The target is an addiction module antidote protein of the HigA family, from Acidaminococcus.

Target sequence: MSNTIVYEDGTAFHPGSYLEDLLDDWQMTPAQFAHKLGKPLETVDQLLAGEIPVDLELASKLEEATEISAAAWLNLQFMFDEKVEAHKK

Starting minibinder sequence: SLPAMKKIMRRRLESALREAKSAAAKISSPEEAARVLDREFAAGIRYIFRALLPDSDSEEEVDAFFRITEEIIEENGVDIPQYGEAKEEILRAR

Predicted complex (target, then binder):
């Protein structure tokens, strides 16, 4: 599954796409981030692939690992869901 | 961390400009297209600020948001007359 969906009039960015950019910027592997996050590598791989949503628990762990607020991570998930829903109708 | 947030800000703001350009590209009148670009990007700026900085007390993050927005406007050579008003409204609402 892609963490970015390009529509004619916009793009839906799964929160995993932002994490991908952060890890690239930090030169950190998914395995290293999984350790920092306190989650299995499989979870980080799924998040990066846009295959799981950011829920409250994951948002809290992302805040601790990235210092980006849990509220912002949840808003990013909401914005992705909203954009995807808008293009189903 | 401020560097991480700045990357997210830039990515979202660049996407918002592309969306505004896409909307404007559907308009045949150059004057109306310019108005659509301005309106849509200004709306995007307000939306993204609220989403990423909902209760931010950090003046550094707020300053970074507007500096990045201004860099994007300059880099893309676009005219966004509503930007000043949008910035003032955002700062006043904090």
């Amino acid at each position: 599954m892609s963490n970015t969906i390009v529509y004619e009039d916009g793009t839906a960015f799964h929160p995993g796409s932002y994490l991908e950019d952060l890890l690239d910027d930090w030169q950190m592997t998914p395995a290293q981030f999984a350790h920092k996050l306190g989650k299995p590598l499989e979870t980080v791989d799924q998040l990066l692939a846009g295959e799981i949503p950011v829920d409250l628990e994951l948002a809290s762990k992302l805040e601790e690992a990235t210092e980006i607020s849990a509220a912002a991570w949840l808003n990013l998930q909401f914005m992705f869901d909203e954009k995807v829903e808008a293009h189903k109708k | 961390s401020l560097p991480a947030m700045k990357k997210i800000m830039r990515r979202r703001l660049e996407s918002a400009l592309r969306e505004a350009k896409s909307a404007a590209a559907k308009i045949s009148s150059p004057e109306e297209a310019a108005r659509v670009l301005d309106r849509e990007f200004a709306a995007g700026i307000r939306y993204i600020f609220r989403a990423l900085l909902p209760d931010s007390d950090s003046e550094e993050e707020v300053d970074a948001f507007f500096r990045i927005t201004e860099e994007i406007i300059e880099e893309n050579g676009v005219d966004i007359p509503q930007y000043g008003e949008a910035k003032e409204e955002i700062l006043r609402a904090r």

All structures and binding outcomes described here come from computed models of the complex, not from measurement.

## Step 1: E19W

The change E19W leaves predicted affinity about level with that of the template, the best design so far, which here is the starting sequence. In the binder's first helix, Glu19 rests against target Gly10 and forms a salt bridge with target Lys83. Tryptophan does neither and only grazes target Val6. The binder shifts, its Ala4 leaving target Leu22 as its Ile8 reaches that residue. Such exchanges may offset the lost charge pair. The change is not kept.

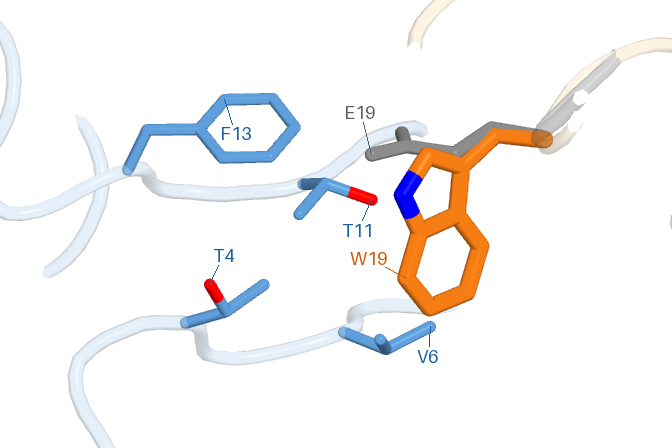
E19W, with the old binder overlaid on the new pose, the old side chain in gray, the new in orange, and target Thr4, Val6, Thr11 and Phe13 in blue. Only one of the repeated predictions is pictured each time, with dashes for its possible hydrogen bonds; some don't hold up in repeat predictions, and the text doesn't count them.

## Step 2: L52Y

With L52Y, the modelled interaction gets weaker. Leu52, in the binder's second helix, makes a hydrophobic contact with target Leu76. The tyrosine variant cannot be placed reliably on the target, so its contacts are unknown. A larger, rigid ring with a polar hydroxyl plausibly fits this site less well, and leucine stays.

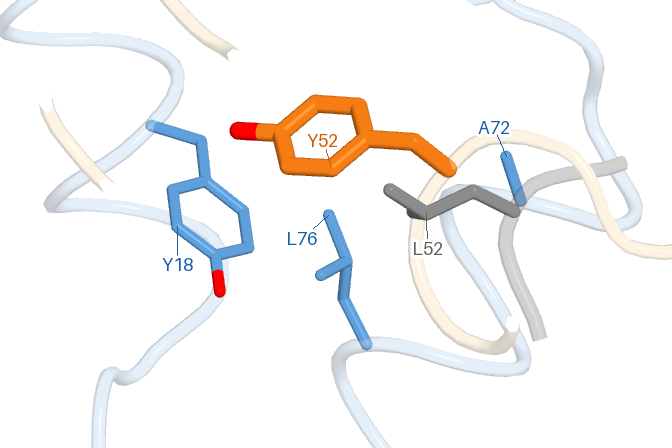
L52Y beside target Tyr18, Ala72 and Leu76.

## Step 3: S22A

S22A makes no appreciable difference to predicted affinity. Ser22, in the binder's first helix, lies against target Asp9, and alanine does the same. The hydroxyl therefore appears dispensable for this contact. The template is unchanged.

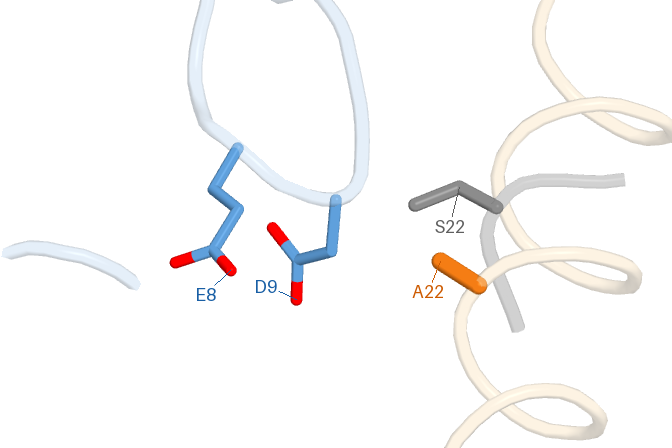
S22A with target Glu8 and Asp9.

## Step 4: E70D

After E70D, the modelled interaction is about as strong as before. This position in the binder's third helix has no consistent contact with the target as either glutamate or aspartate. Shortening it while preserving its charge gives the interface little to respond to, and Glu70 remains.

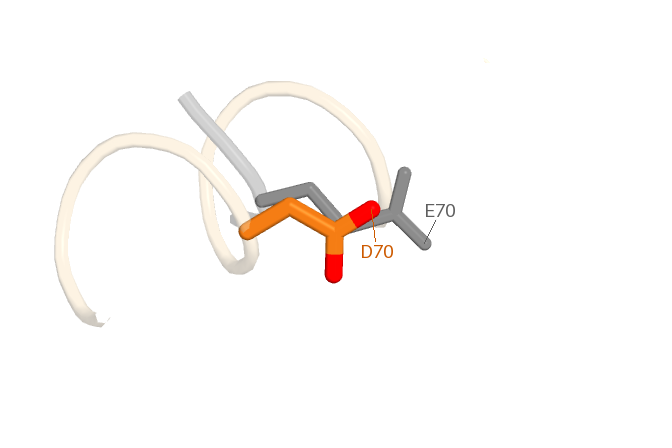
E70D, with no target residue near enough to show.

## Step 5: E19A

Predicted affinity holds steady with E19A. Alanine gives up the glutamate's contacts with target Gly10 and Lys83, and the binder again repositions. Its Arg11 leaves target Phe13 but gains salt bridges to target Asp24 and Asp25, while its Ser1 gains a hydrogen bond to target Glu67. These new polar contacts may compensate for the losses. The template keeps glutamate.

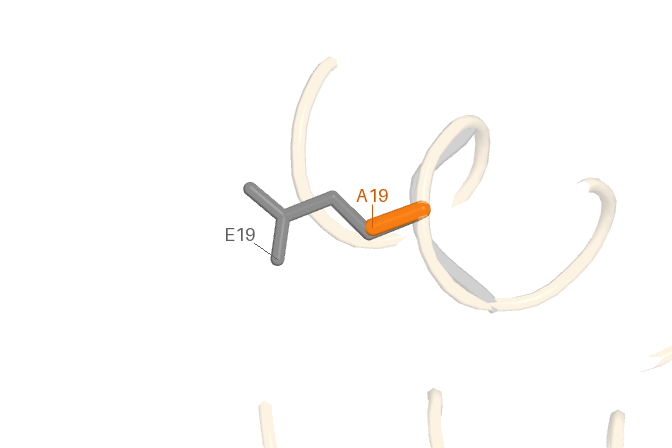
E19A, with the old binder overlaid on the new pose and no target residue within drawing range.

## Step 6: P54H

P54H leaves the strength of the modelled interaction essentially unchanged. Pro54, in a binder loop, only brushes target Ala71 and Asn75, and histidine only brushes Asn75. Elsewhere, some contacts form, such as binder Leu52 with target Tyr18, and others lapse, such as binder Lys7 with target Asp21. The position seems too peripheral for histidine to add much, and the change is set aside.

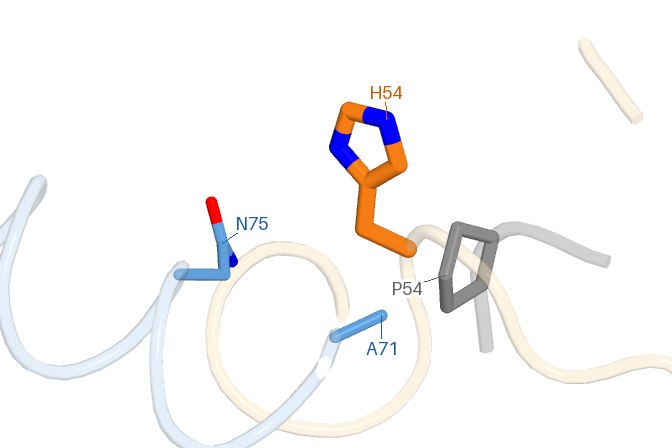
P54H near target Ala71 and Asn75.

## Step 7: E19Q

For E19Q, predicted affinity is similar to the template's. Glutamine has roughly the shape of glutamate without its charge. It loses the salt bridge to target Lys83 and makes only glancing contact with target Thr11 and Phe13. The binder shifts, and its Arg11 again pairs with target Asp24 and Asp25. Since even this close analogue alters the pose, the negative charge probably helps set the binder's position. Glutamine is not adopted.

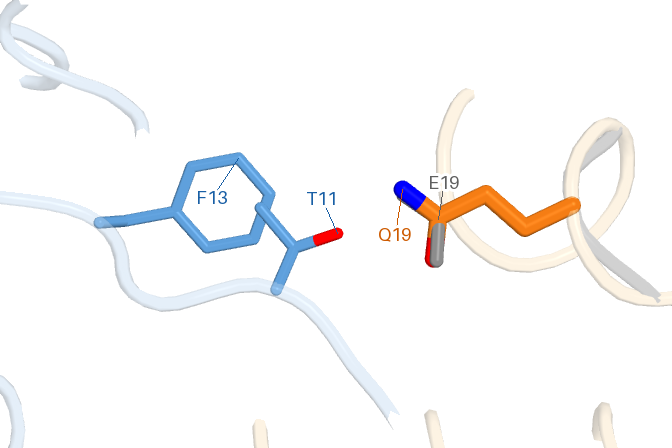
E19Q with target Thr11 and Phe13, the old binder overlaid on the new pose.

## Step 8: A51V

A51V has little effect on predicted affinity. Ala51, in the binder's second helix, touches target Met79 and hydrogen-bonds through its backbone to target Asn75. Valine preserves both interactions and adds packing against Asn75. Elsewhere, binder Ile8 gains target Leu76 while binder Met5 loses target Ile68. A small branched side chain seems to fit without net benefit, so alanine stays.

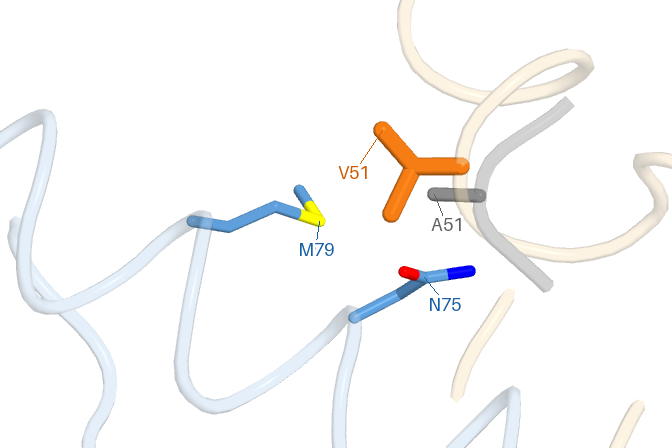
A51V beside target Asn75 and Met79.

## Step 9: R11T

With R11T, the modelled interaction is neither clearly stronger nor clearly weaker. Arg11, in the binder's first helix, lies against target Phe13 and forms a salt bridge with target Asp21. The much shorter threonine makes no lasting target contact. The contacts do not explain why this loss costs so little, a reminder that a conspicuous salt bridge need not be essential. The template retains arginine.

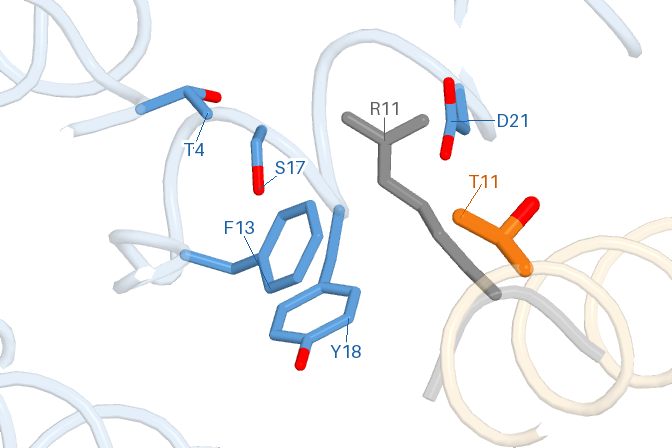
R11T with target Thr4, Phe13, Ser17, Tyr18 and Asp21.

## Step 10: A4R

Predicted affinity is lower with A4R. Ala4, near the beginning of the binder's first helix, sits against target Leu22. With arginine there, the model finds no dependable arrangement of the complex. A long, charged side chain is probably hard to accommodate where a methyl group meets a hydrophobic surface, and the change is dropped.

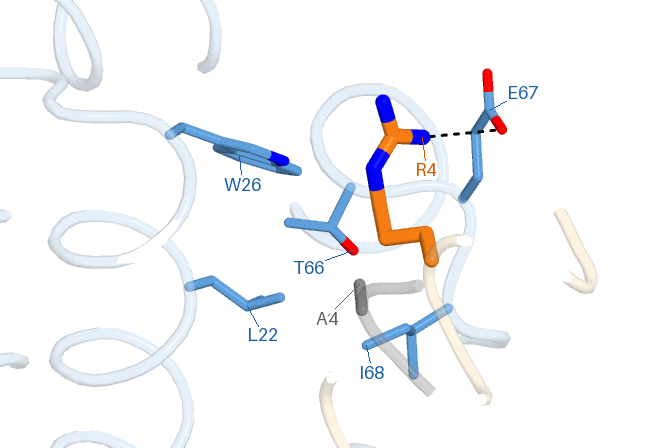
A4R with target Leu22, Trp26, Thr66, Glu67 and Ile68.

## Step 11: R18V

With R18V, the modelled interaction gets much stronger. Arg18, in the binder's first helix, hydrogen-bonds to target Thr11, whereas valine has no persistent target contact. The gains appear elsewhere: binder Ile8 and Arg12 both reach target Leu76, and binder Arg11 hydrogen-bonds to target Ser17. Binder Lys7 loses contact with target Asp21, as does binder Ala51 with target Met79.

One interpretation is that removing the long arginine lets the helix settle more favorably against the hydrophobic surface around target Leu76. A change can thus help without supplying a contact of its own. R18V is carried into the template.

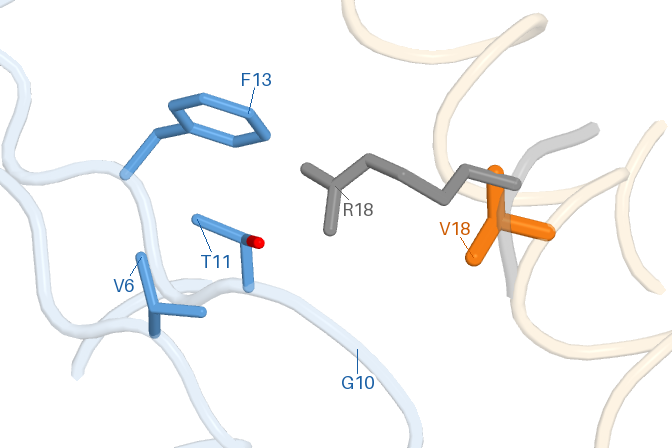
R18V with target Val6, Gly10, Thr11 and Phe13.

## Step 12: E19W

E19W, now made alongside binder Val18, gives much lower predicted affinity. The salt bridge from binder Glu19 to target Lys83 disappears, and tryptophan finds no stable partner. The binder shifts, pulling its Ala4 from target Leu22, its Ile8 from target Leu76 and its Arg11 from target Phe13. A new salt bridge between Arg11 and target Asp24 evidently falls short of compensating.

The same change is neutral in step 1, which suggests that the improved template has more to lose from a displaced pose. Tryptophan is discarded.

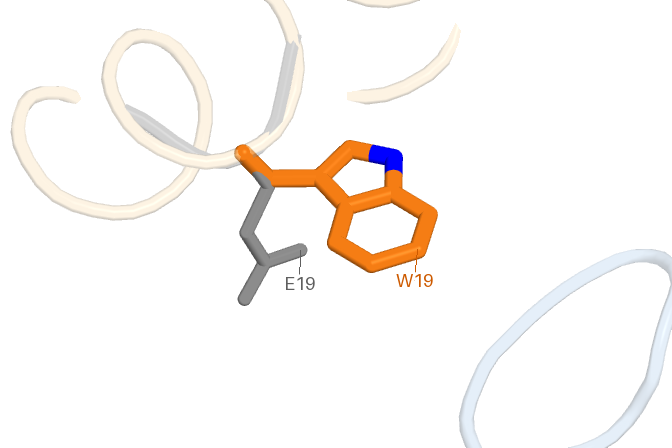
E19W, with the old binder overlaid on the new pose and no target residue close enough to appear.

## Step 13: S22R

S22R makes the modelled interaction weaker. Because binder Ser22 touches target Asp9, arginine might be expected to form a salt bridge, but it makes no sustained target contact. Binder Ala51 also loses its packing against target Asn75, although binder Glu19 regains target Gly10. Given the earlier tolerance of alanine, the site may suit a short side chain better than a long one of complementary charge. Serine stays.

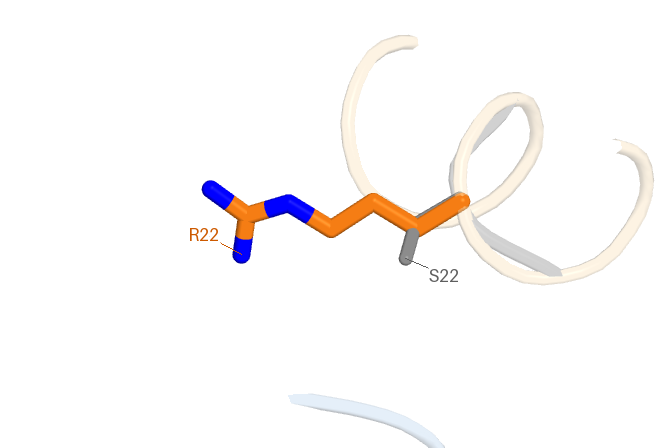
S22R, with the old binder overlaid on the new pose and no target residue near enough to draw.

## Step 14: E19D

Predicted affinity is higher with E19D. Aspartate keeps the salt bridge to target Lys83 on a side chain one methylene shorter. Along the same helix, binder Lys7 regains contact with target Asp21, and binder Arg11 packs against target Ser17.

Tryptophan, alanine and glutamine all remove the charge and shift the pose. Aspartate appears to preserve the anchor, and its shorter reach may seat the helix more snugly. E19D joins R18V in the template.

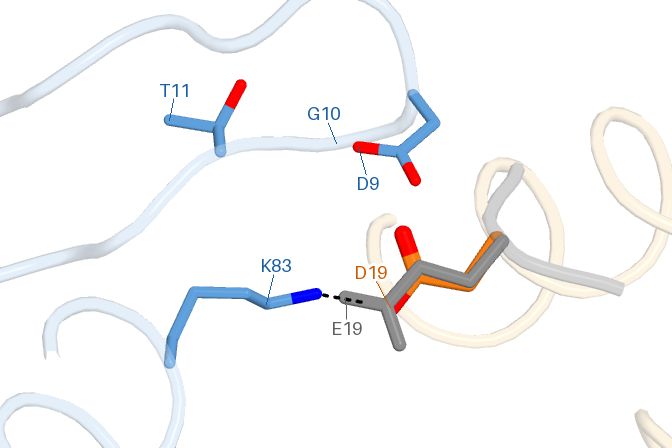
E19D with target Asp9, Gly10, Thr11 and Lys83.

## Step 15: R11K

After R11K, the modelled interaction gets much stronger. In the template, binder Arg11 lies against target Phe13, Ser17 and Tyr18, hydrogen-bonds to Ser17, and forms a salt bridge with target Asp21. Lysine keeps the aromatic contacts and the salt bridge but gives up Ser17 entirely.

With no new contact appearing, the contacts alone do not explain the gain. Lysine's slim, flexible chain may fit along the rings more easily than arginine with its broad guanidinium group, while still reaching partners that threonine cannot. The template takes up R11K.

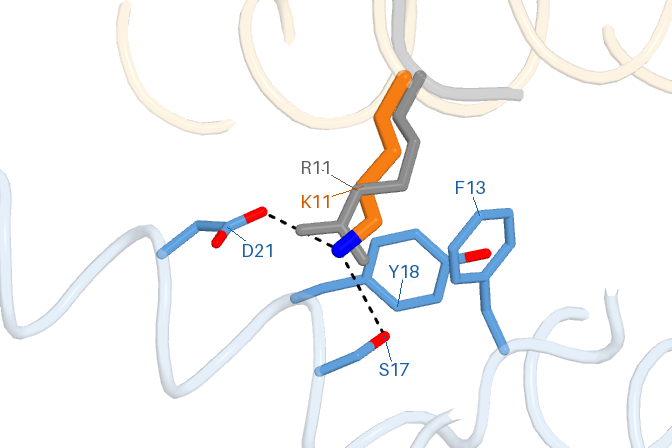
R11K among target Phe13, Ser17, Tyr18 and Asp21.

## Step 16: A51E

A51E lowers predicted affinity. Glutamate retains the backbone hydrogen bond to target Asn75, but its packing moves from that residue to target Met79. Losses extend across the interface: binder Ser1 loses its backbone hydrogen bond with target Thr66, binder Ile8 leaves target Ile68, and binder Arg12 leaves target Leu76. Since valine is tolerated in the starting design, the likely difficulty is glutamate's charge or length beside a largely nonpolar surface. Alanine is retained.

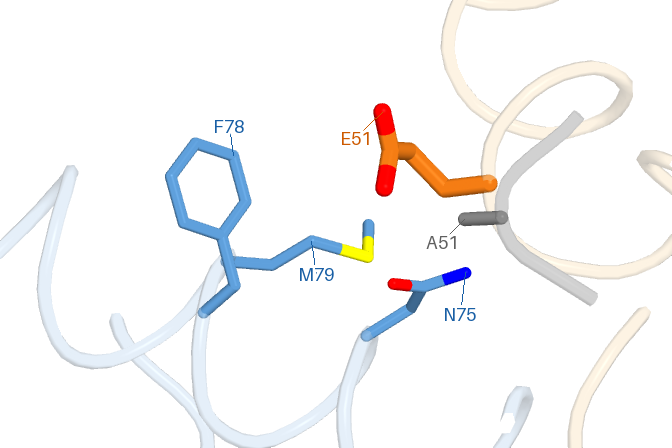
A51E beside target Asn75, Phe78 and Met79.

## Step 17: A4I

With A4I, the modelled interaction gets much weaker. Binder Ala4 fits against target Leu22 and Ile68, and isoleucine touches these as well as target Asp25 and Trp26. Its neighbors, however, lose ground. Binder Ser1 gives up its backbone hydrogen bond with target Glu67, binder Lys7 leaves target Asp21, and binder Ile8 leaves target Ile68.

The extra bulk probably props this end of the helix away from the target. Together with A4R, this points to a size limit that applies even to a hydrophobic residue. The change is rejected.

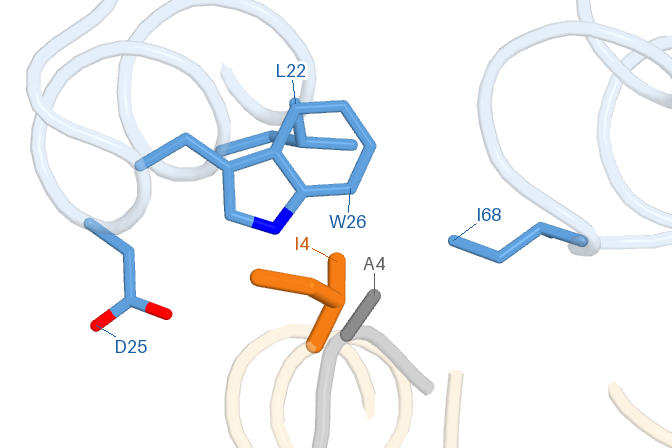
A4I among target Leu22, Asp25, Trp26 and Ile68.

## Step 18: Y47I

Y47I leaves predicted affinity about the same. Tyr47, in the binder's second helix, rests on target Met79 and hydrogen-bonds to target Glu82, while isoleucine makes no regular contact with the target. No compensating contact accounts for the result, so the tyrosine's interactions may contribute little overall. The template stands.

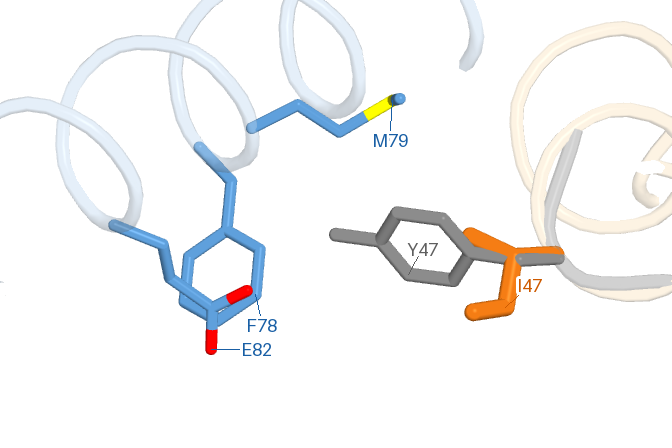
Y47I with target Phe78, Met79 and Glu82.

## The resulting design

The best design carries R11K/R18V/E19D. Its predicted affinity is much higher than that of the starting binder, and its interface is modelled with confidence.

Final sequence: SLPAMKKIMRKRLESALVDAKSAAAKISSPEEAARVLDREFAAGIRYIFRALLPDSDSEEEVDAFFRITEEIIEENGVDIPQYGEAKEEILRAR

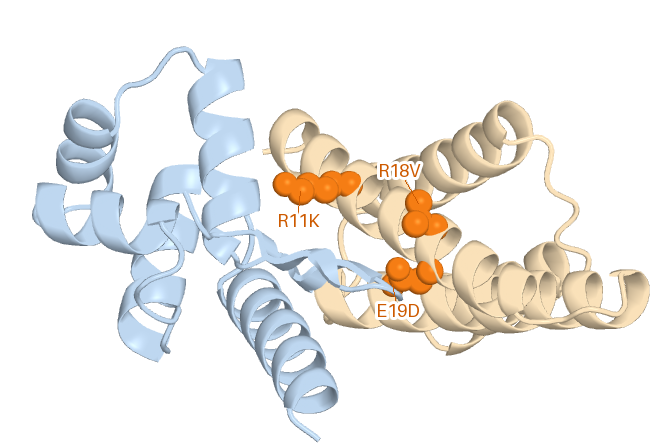
The final complex, with the target in pale blue, the binder in pale orange, and the side chains changed by R11K/R18V/E19D as orange spheres.

## What the predictions favor

The predictions favor a binder whose first helix lies closely along the target's hydrophobic surface. Binder Ala4 meets target Leu22 and Ile68 and is best kept small. The nonpolar binder residues Met5 and Ile8 cover target Ile68, with Ile8 also reaching target Tyr18 and Leu76. Binder Arg12 stretches across target Tyr18, Leu76 and Met79, and the backbone of binder Ser1 pairs with target Thr66 and Glu67.

Charge pairs flank this packing, and side-chain shape appears to matter along with charge. The models prefer lysine at binder position 11, facing target Asp21, and aspartate at position 19, facing target Lys83. Binder Lys7 also pairs with target Asp25. At binder position 18, valine is strongly preferred to arginine despite lacking a direct contact. On the second helix, the models favor leucine at 52 against target Leu76 and a small nonpolar residue at 51 beside target Asn75, while binder Tyr47 appears replaceable.

The predictions argue against bulk at binder position 4, arginine at 22, glutamate at 51, tyrosine at 52 and, once Val18 is in place, tryptophan at 19.